# Mutating a minibinder against a Methanobrevibacter methyltransferase domain protein

The target, a methyltransferase domain protein from Methanobrevibacter: MGGGGKSDKVVIDVGANVGDSALFFANKGYNVIGFEPVHSFYEVALKNIKLNPNLEKRIKLINKGVSDKKETIHINYNFVGDGGASSFGESLYECEVETLTIKDILNEFNIKNPYLLKMDCEGCENPIICNCDLSMFDKIIFEYHTILTGLCHEKLVDRLEKQGFKISKIEGNKEIGVIHLDKEDNLI

The starting binder, 68 residues long: MVKHNGDIFEIELRNGDNVIRLVLDAHQAMKFLRKYRFEYPNDFDFSEEEIEEFEREIERVLRRLRRR

The two are predicted to dock like this:
Amino acid sequence: MGGGGKSDKVVIDVGANVGDSALFFANKGYNVIGFEPVHSFYEVALKNIKLNPNLEKRIKLINKGVSDKKETIHINYNFVGDGGASSFGESLYECEVETLTIKDILNEFNIKNPYLLKMDCEGCENPIICNCDLSMFDKIIFEYHTILTGLCHEKLVDRLEKQGFKISKIEGNKEIGVIHLDKEDNLI
Amino acid sequence: MVKHNGDIFEIELRNGDNVIRLVLDAHQAMKFLRKYRFEYPNDFDFSEEEIEEFEREIERVLRRLRRR
Repeated sequence: MGGGGKSDKVVIDVGANVGDSALFFANKGYNVIGFEPVHSFYEVALKNIKLNPNLEKRIKLINKGVSDKKETIHINYNFVGDGGASSFGESLYECEVETLTIKDILNEFNIKNPYLLKMDCEGCENPIICNCDLSMFDKIIFEYHTILTGLCHEKLVDRLEKQGFKISKIEGNKEIGVIHLDKEDNLI
Repeated sequence: MVKHNGDIFEIELRNGDNVIRLVLDAHQAMKFLRKYRFEYPNDFDFSEEEIEEFEREIERVLRRLRRR
């Protein structure tokens, strides 16, 4: 069921970026709802999804962020160019984005039993994990950036363990990595 | 299966009937490739040797872009 073939399981993909994780989950047979607040990244993800028409039907991509509350926020982002790019308005790119909560998403798309929450949003992991009830998910995967956030990922893991999750896999180092957690009751 | 045209990389990952195609610029390709090792290892026929060749080609393109 979780290893391939068609599945009715739903993945919430927070921080879809260039669409790679959404495509990888769709290829495993999952239905994916992906969120990417930065419009230019969202457009790249859409193009990549269209390159894969057999997977496209399993993916819905939304140009909004995910957070612990529904709001309109301003974000600054850097162009990932070297040299001249850092001097050409890394602070000049600013966009206004709307966010949704996990509850908003589940209600809007009528999802009662989501399977996986994947978070790679360079900061939204903290408010989501710390302030939201995530116990309806079977599995959580999140990326941590200790230097970028200044927060220790151990506190996030502790919060998830209190919600019934247990670490199943860690990849990376002390500064950046990916943590997989499975719902403890599902480990039987 | 990686090829590029200028600064744009076309990536085809295959394992039997499972195929994923991505088109990424050099910066996106480098980020994807480093993430691939952590998140998707063994999902496709994409050996470490092929990954290292891909990295070298991306680095060559990025160096060319920086010299402008």

The binder's third strand lay along target L23, N27, N48 and N52. Its first helix ran past target V18, D20 and F24 toward a charged patch including K118, D120 and E171.

All structures here were generated by a model, and the effects on binding were predicted from them rather than measured. Each design was built on, and compared with, the best so far: the incumbent.

## 1. F32Y, Y36W, Y40F

These aromatic swaps in the first helix were predicted to impair binding. Y32 hydrogen-bonded to target N17 and W36 to target D20, but position 32 left target F24 and position 40 left target S21. The new bonds may not have repaid the disturbed packing. The starting binder remained the incumbent.

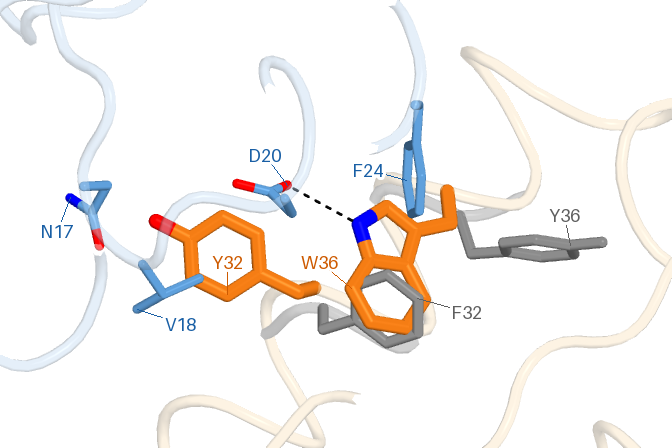
F32Y and Y36W beside target N17, D20 and F24, with old side chains gray, new ones orange and target residues blue. These views use one predicted model apiece and draw its polar contacts as dashes; the discussion ignores those that don't recur across predictions.

## 2. E39I, Y40F, R66V

Predicted affinity was essentially unchanged, and nothing was carried forward. I39 traded a salt bridge with target K118 for nonpolar contact with target I141 and V178, while escaping the like charge of target D120. F40 stayed against target F24, so the tyrosine hydroxyl seemed dispensable here. Position 66, in the second helix, made no steady contact.

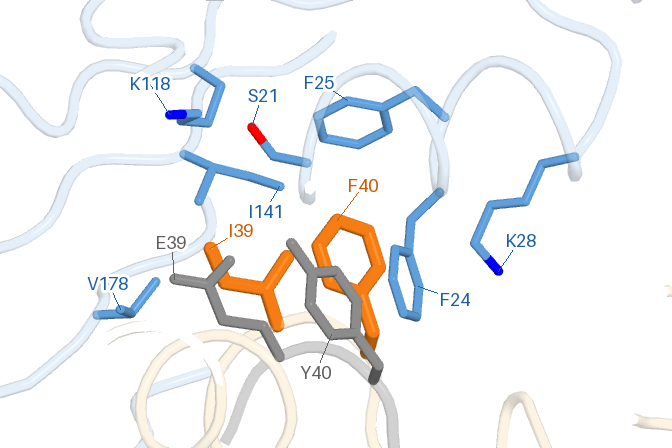
Y40F and E39I with target S21, F24, K118 and V178.

## 3. V19F, I20M, L24I, E39Q

The calculation was indifferent to this set, so the incumbent stayed. In the third strand, F19 gained a backbone hydrogen bond to target N27, M20 shifted from that residue toward target D20, and I24 still touched target V18. Q39 gave up the bridge to target K118, and binder L13, F32 and Y36 lost target F24. Gains and losses may have cancelled.

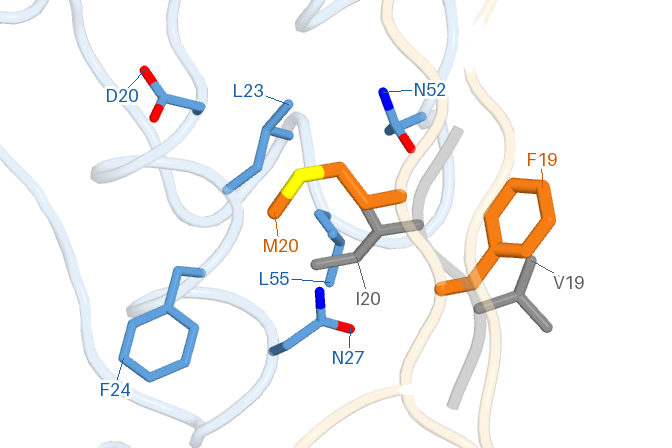
I20M and V19F with target L23, F24 and N27.

## 4. R21K, K31R

Predicted affinity increased, and this pair became the incumbent. Position 21 kept its hydrogen bond to target N52, which used the backbone. In the first helix, K31 had paired with target E122, whereas R31 bridged to target D120 and rested against target N17. Arginine's broad, flat charged group can engage several neighbors at once, making it the likelier contributor, though it was not tested alone.

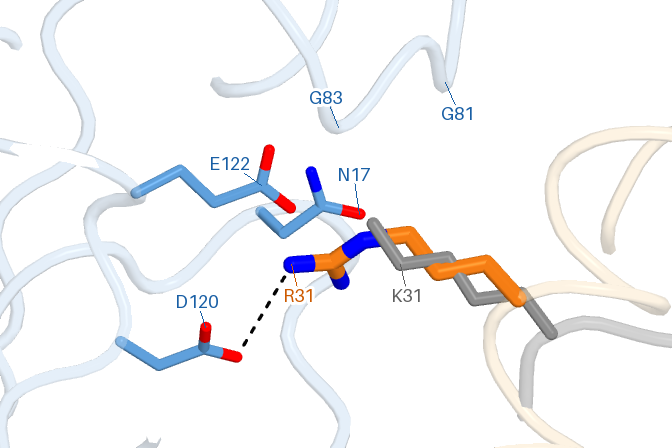
K31R with target N17, D120 and E122.

## 5. R31K, F32L, K35Y, Y40R

The calculation strongly disfavored this design, and it was dropped. K31 returned to target E122, and Y35 gave up lysine's bridges to target D120 and E143. L32 lost target F24, which R40 only grazed. The helix had thus shed both charge pairing and aromatic packing, and either could have contributed.

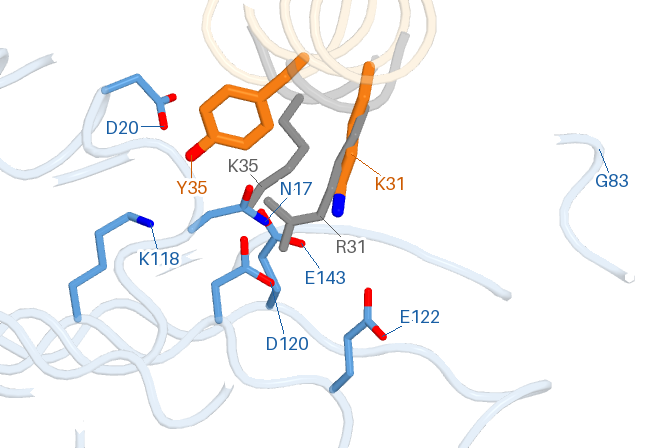
R31K and K35Y with target D120, E122 and E143.

## 6. H27R, A29S, F38L

Together, these first-helix mutations were predicted to improve binding, and all three entered the incumbent. Neither R27 nor S29 touched the target steadily. F38 had spread across target E171, G172, I176 and V178, while the smaller L38 kept only E171. The contacts did not explain the gain.

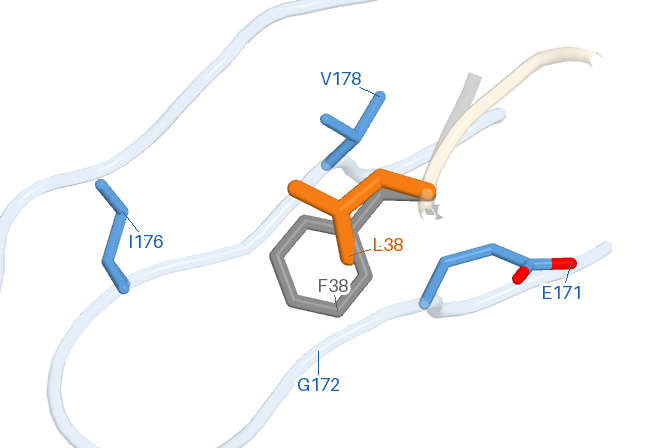
F38L with target E171, G172, I176 and V178.

## 7. L24W, K35E, D43L

Predicted affinity was much lower, and the binder shifted on the target. E35 lost the bridges to target D120 and E143, plausibly because an acid is unwelcome among other acids. Bulky W24 scarcely reached target V18, where leucine had fitted. In the loop after the first helix, L43 exchanged a bridge with target K28 for contact with target F24. Design 6 stood.

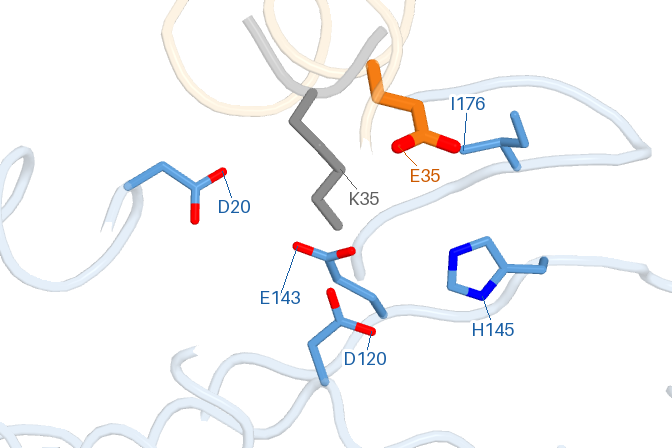
K35E with target D120, E143 and I176.

## 8. I20V, D45E

This pair was predicted to be harmless, though not helpful, and was not kept. The shorter V20 lost target L55 but still met target L23, F24 and N27, suggesting that a small branched side chain sufficed. Loop position 45 had no lasting contact either way.

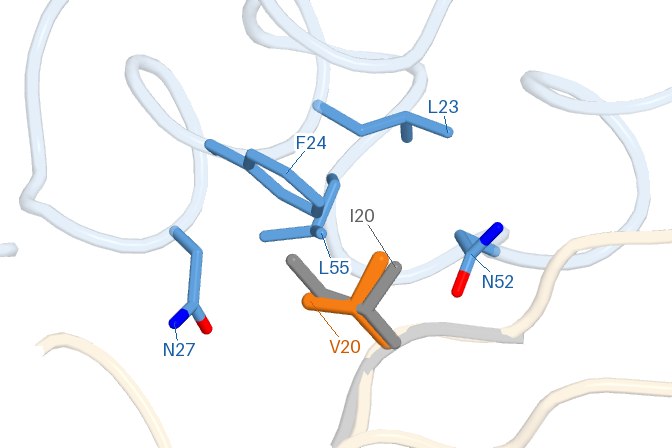
I20V with target L23, F24, N27 and L55.

## 9. N15D, K35Q

Predicted affinity held about level, leaving the incumbent in place. D15, in the second strand, gained a hydrogen bond to target N27 as binder N18 lost touch with it. Q35 replaced lysine's salt bridges with a hydrogen bond to target E143, and removed a positive charge from beside target K118. A neutral polar residue apparently could serve here.

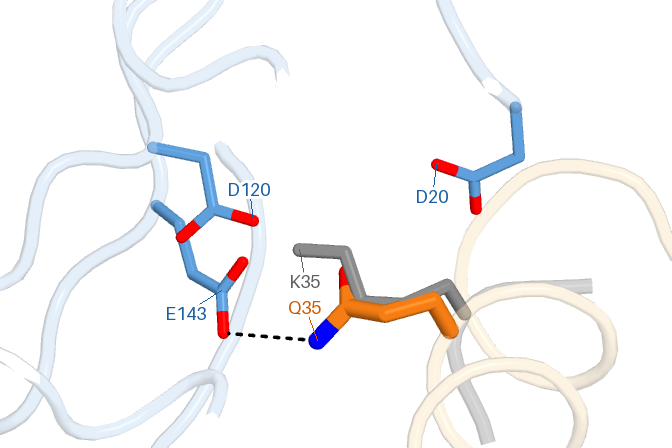
K35Q with target D20, D120 and E143.

## 10. L13I, N18S, R31S, Y40Q

This combination was disfavored by the calculation and discarded. I13 kept target F24 and S18 hydrogen-bonded to target N27. However, R31 had been bonding to target N17, D20 and D120, and serine was too short to replace it. Q40 lost target F24, and the binder moved. The losses at 31 and 40 were the likeliest causes.

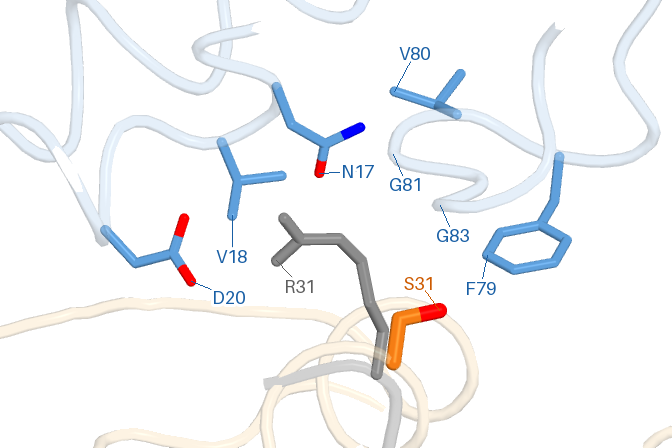
R31S with target N17, D20, F79 and G83.

## 11. L13M, V23A, R31Y

Predicted affinity decreased, so design 6 remained the incumbent. Y31 lay against target G83 but formed none of arginine's polar bonds, suggesting that bulk was no substitute for charge. M13 also lost target F24, and A23 kept its backbone bond to target N48 but no longer reached target L51.

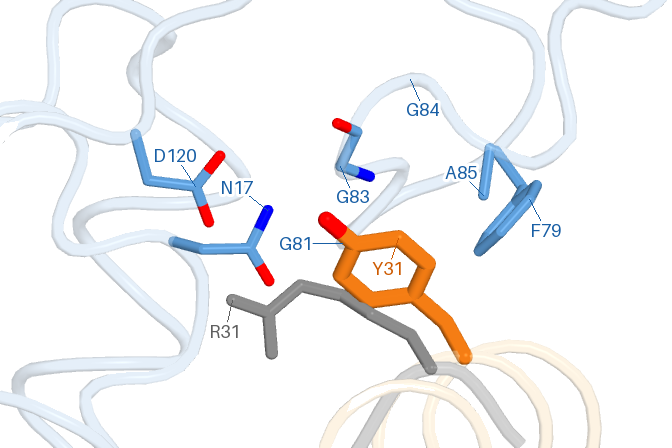
R31Y with target N17, G83 and D120.

## 12. K21F, R31S, F32E, E39L

These mutations were predicted to be very harmful, and none was kept. S31 again lacked arginine's network, while E32 left target F24 and put a negative charge near target D20. L39 traded the bridge to target K118 for contact around target V178, and F21 preserved the backbone bond to target N52. The binder shifted, perhaps because an acidic surface had lost a partner and gained a repulsive neighbor.

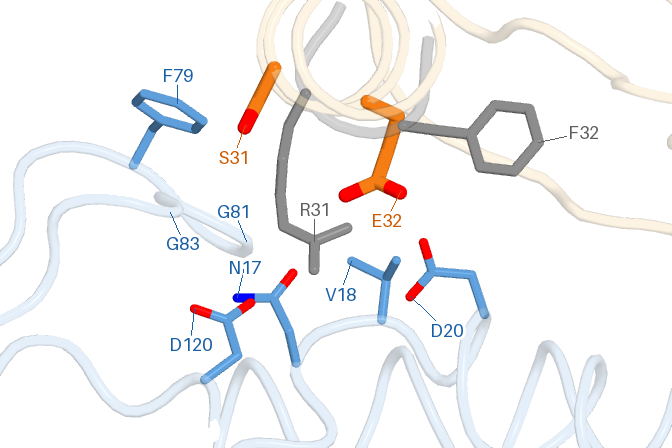
R31S and F32E with target N17, V18, D20 and D120.

## 13. N15D, I20V, K35Q, P41K

The calculation favored this design, which became the incumbent. D15 and Q35 again hydrogen-bonded to target N27 and E143, respectively, and V20 touched target L23 and N27. In the loop, K41 formed a salt bridge with target E171 where proline had made no steady contact. Binder Q28 also gained a bond to the backbone of target V80. The first three mutations had made little difference in designs 8 and 9, which points to P41K, although the combination may have mattered.

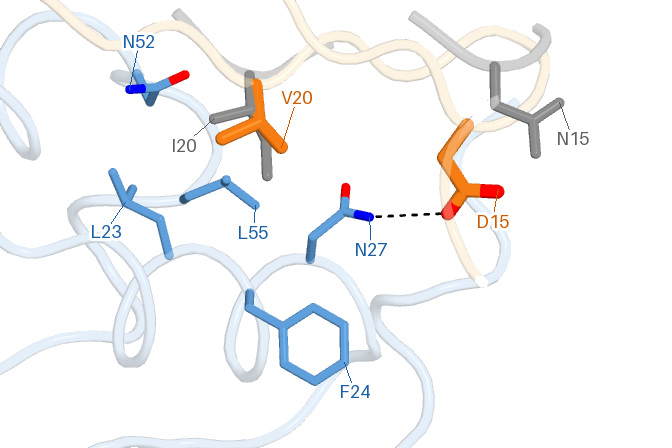
I20V and N15D with target L23, F24 and N27.

## 14. L38H, Y40K

Predicted affinity was lower, and the pair was set aside. The more polar H38 kept target I176 but lost V178. In the incumbent, Y40 had lain across target D20, S21 and F24, hydrogen-bonding to D20 and the S21 backbone. K40 retained only the F24 contact, consistent with this surface preferring a ring.

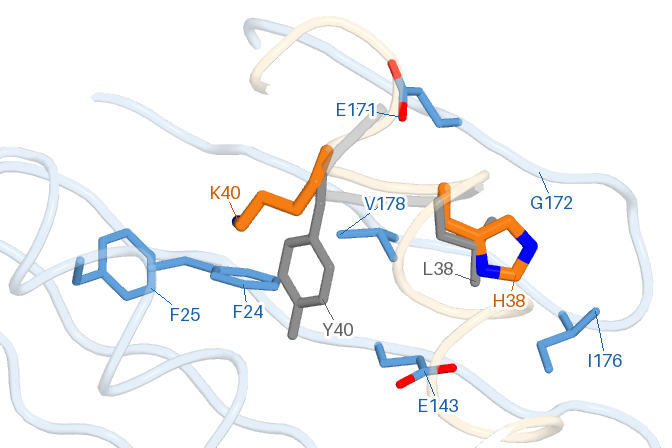
L38H and Y40K with target F24, I176 and V178.

## 15. D43S, E53A, I58V, L65Q

Predicted affinity changed little, so the incumbent was retained. S43 still touched target F24 but lost the bridge to target K28, which therefore seemed expendable. Binder R31 also lost its hydrogen bond to target N17. The other three mutations were in the second helix, with no steady target contact.

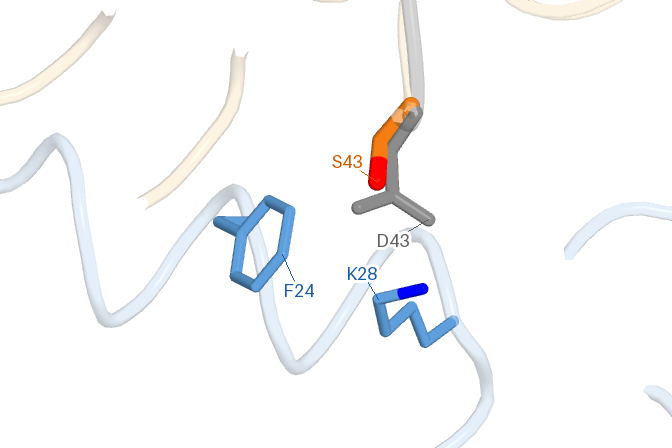
D43S with target F24 and K28.

## What the predictions favor

Design 13 was the best overall, with a confidently modelled interface and much higher predicted affinity than the start. It carried N15D, I20V, R21K, H27R, A29S, K31R, K35Q, F38L and P41K.

Its sequence: MVKHNGDIFEIELRDGDNVVKLVLDARQSMRFLRQYRLEYKNDFDFSEEEIEEFEREIERVLRRLRRR

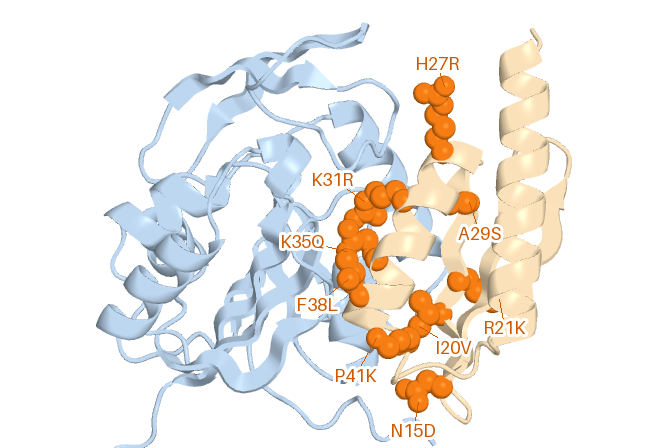
The final complex, with the target pale blue, the binder pale orange and side chains that differ from the start as orange spheres.

Because mutations always came in groups, preferences at single positions are inferences. The clearest was for arginine at binder position 31, reaching target N17, D20 and D120. Every design that replaced it was disfavored. The predictions also favored an aromatic ring at 40, against target S21 and F24, and phenylalanine at 32, beside target D20.

Nearby, lysine or glutamine at 35 suited target E143, leucine at 38 suited target I176 and V178, and lysine at 41 offered a partner for target E171. Along the third strand, positions 21 and 23 supplied backbone bonds to target N52 and N48, with modest hydrophobic side chains at 20, 22, 23 and 24 filling in around them. The salt bridges from 39 and 43 appeared optional.

The predictions argued against short or uncharged residues at 31 and long, flexible polar ones at 40. The largest predicted losses came in designs that put an acid at 32 or 35, facing the target's own acids, or stripped charge pairing and aromatic packing from the first helix together.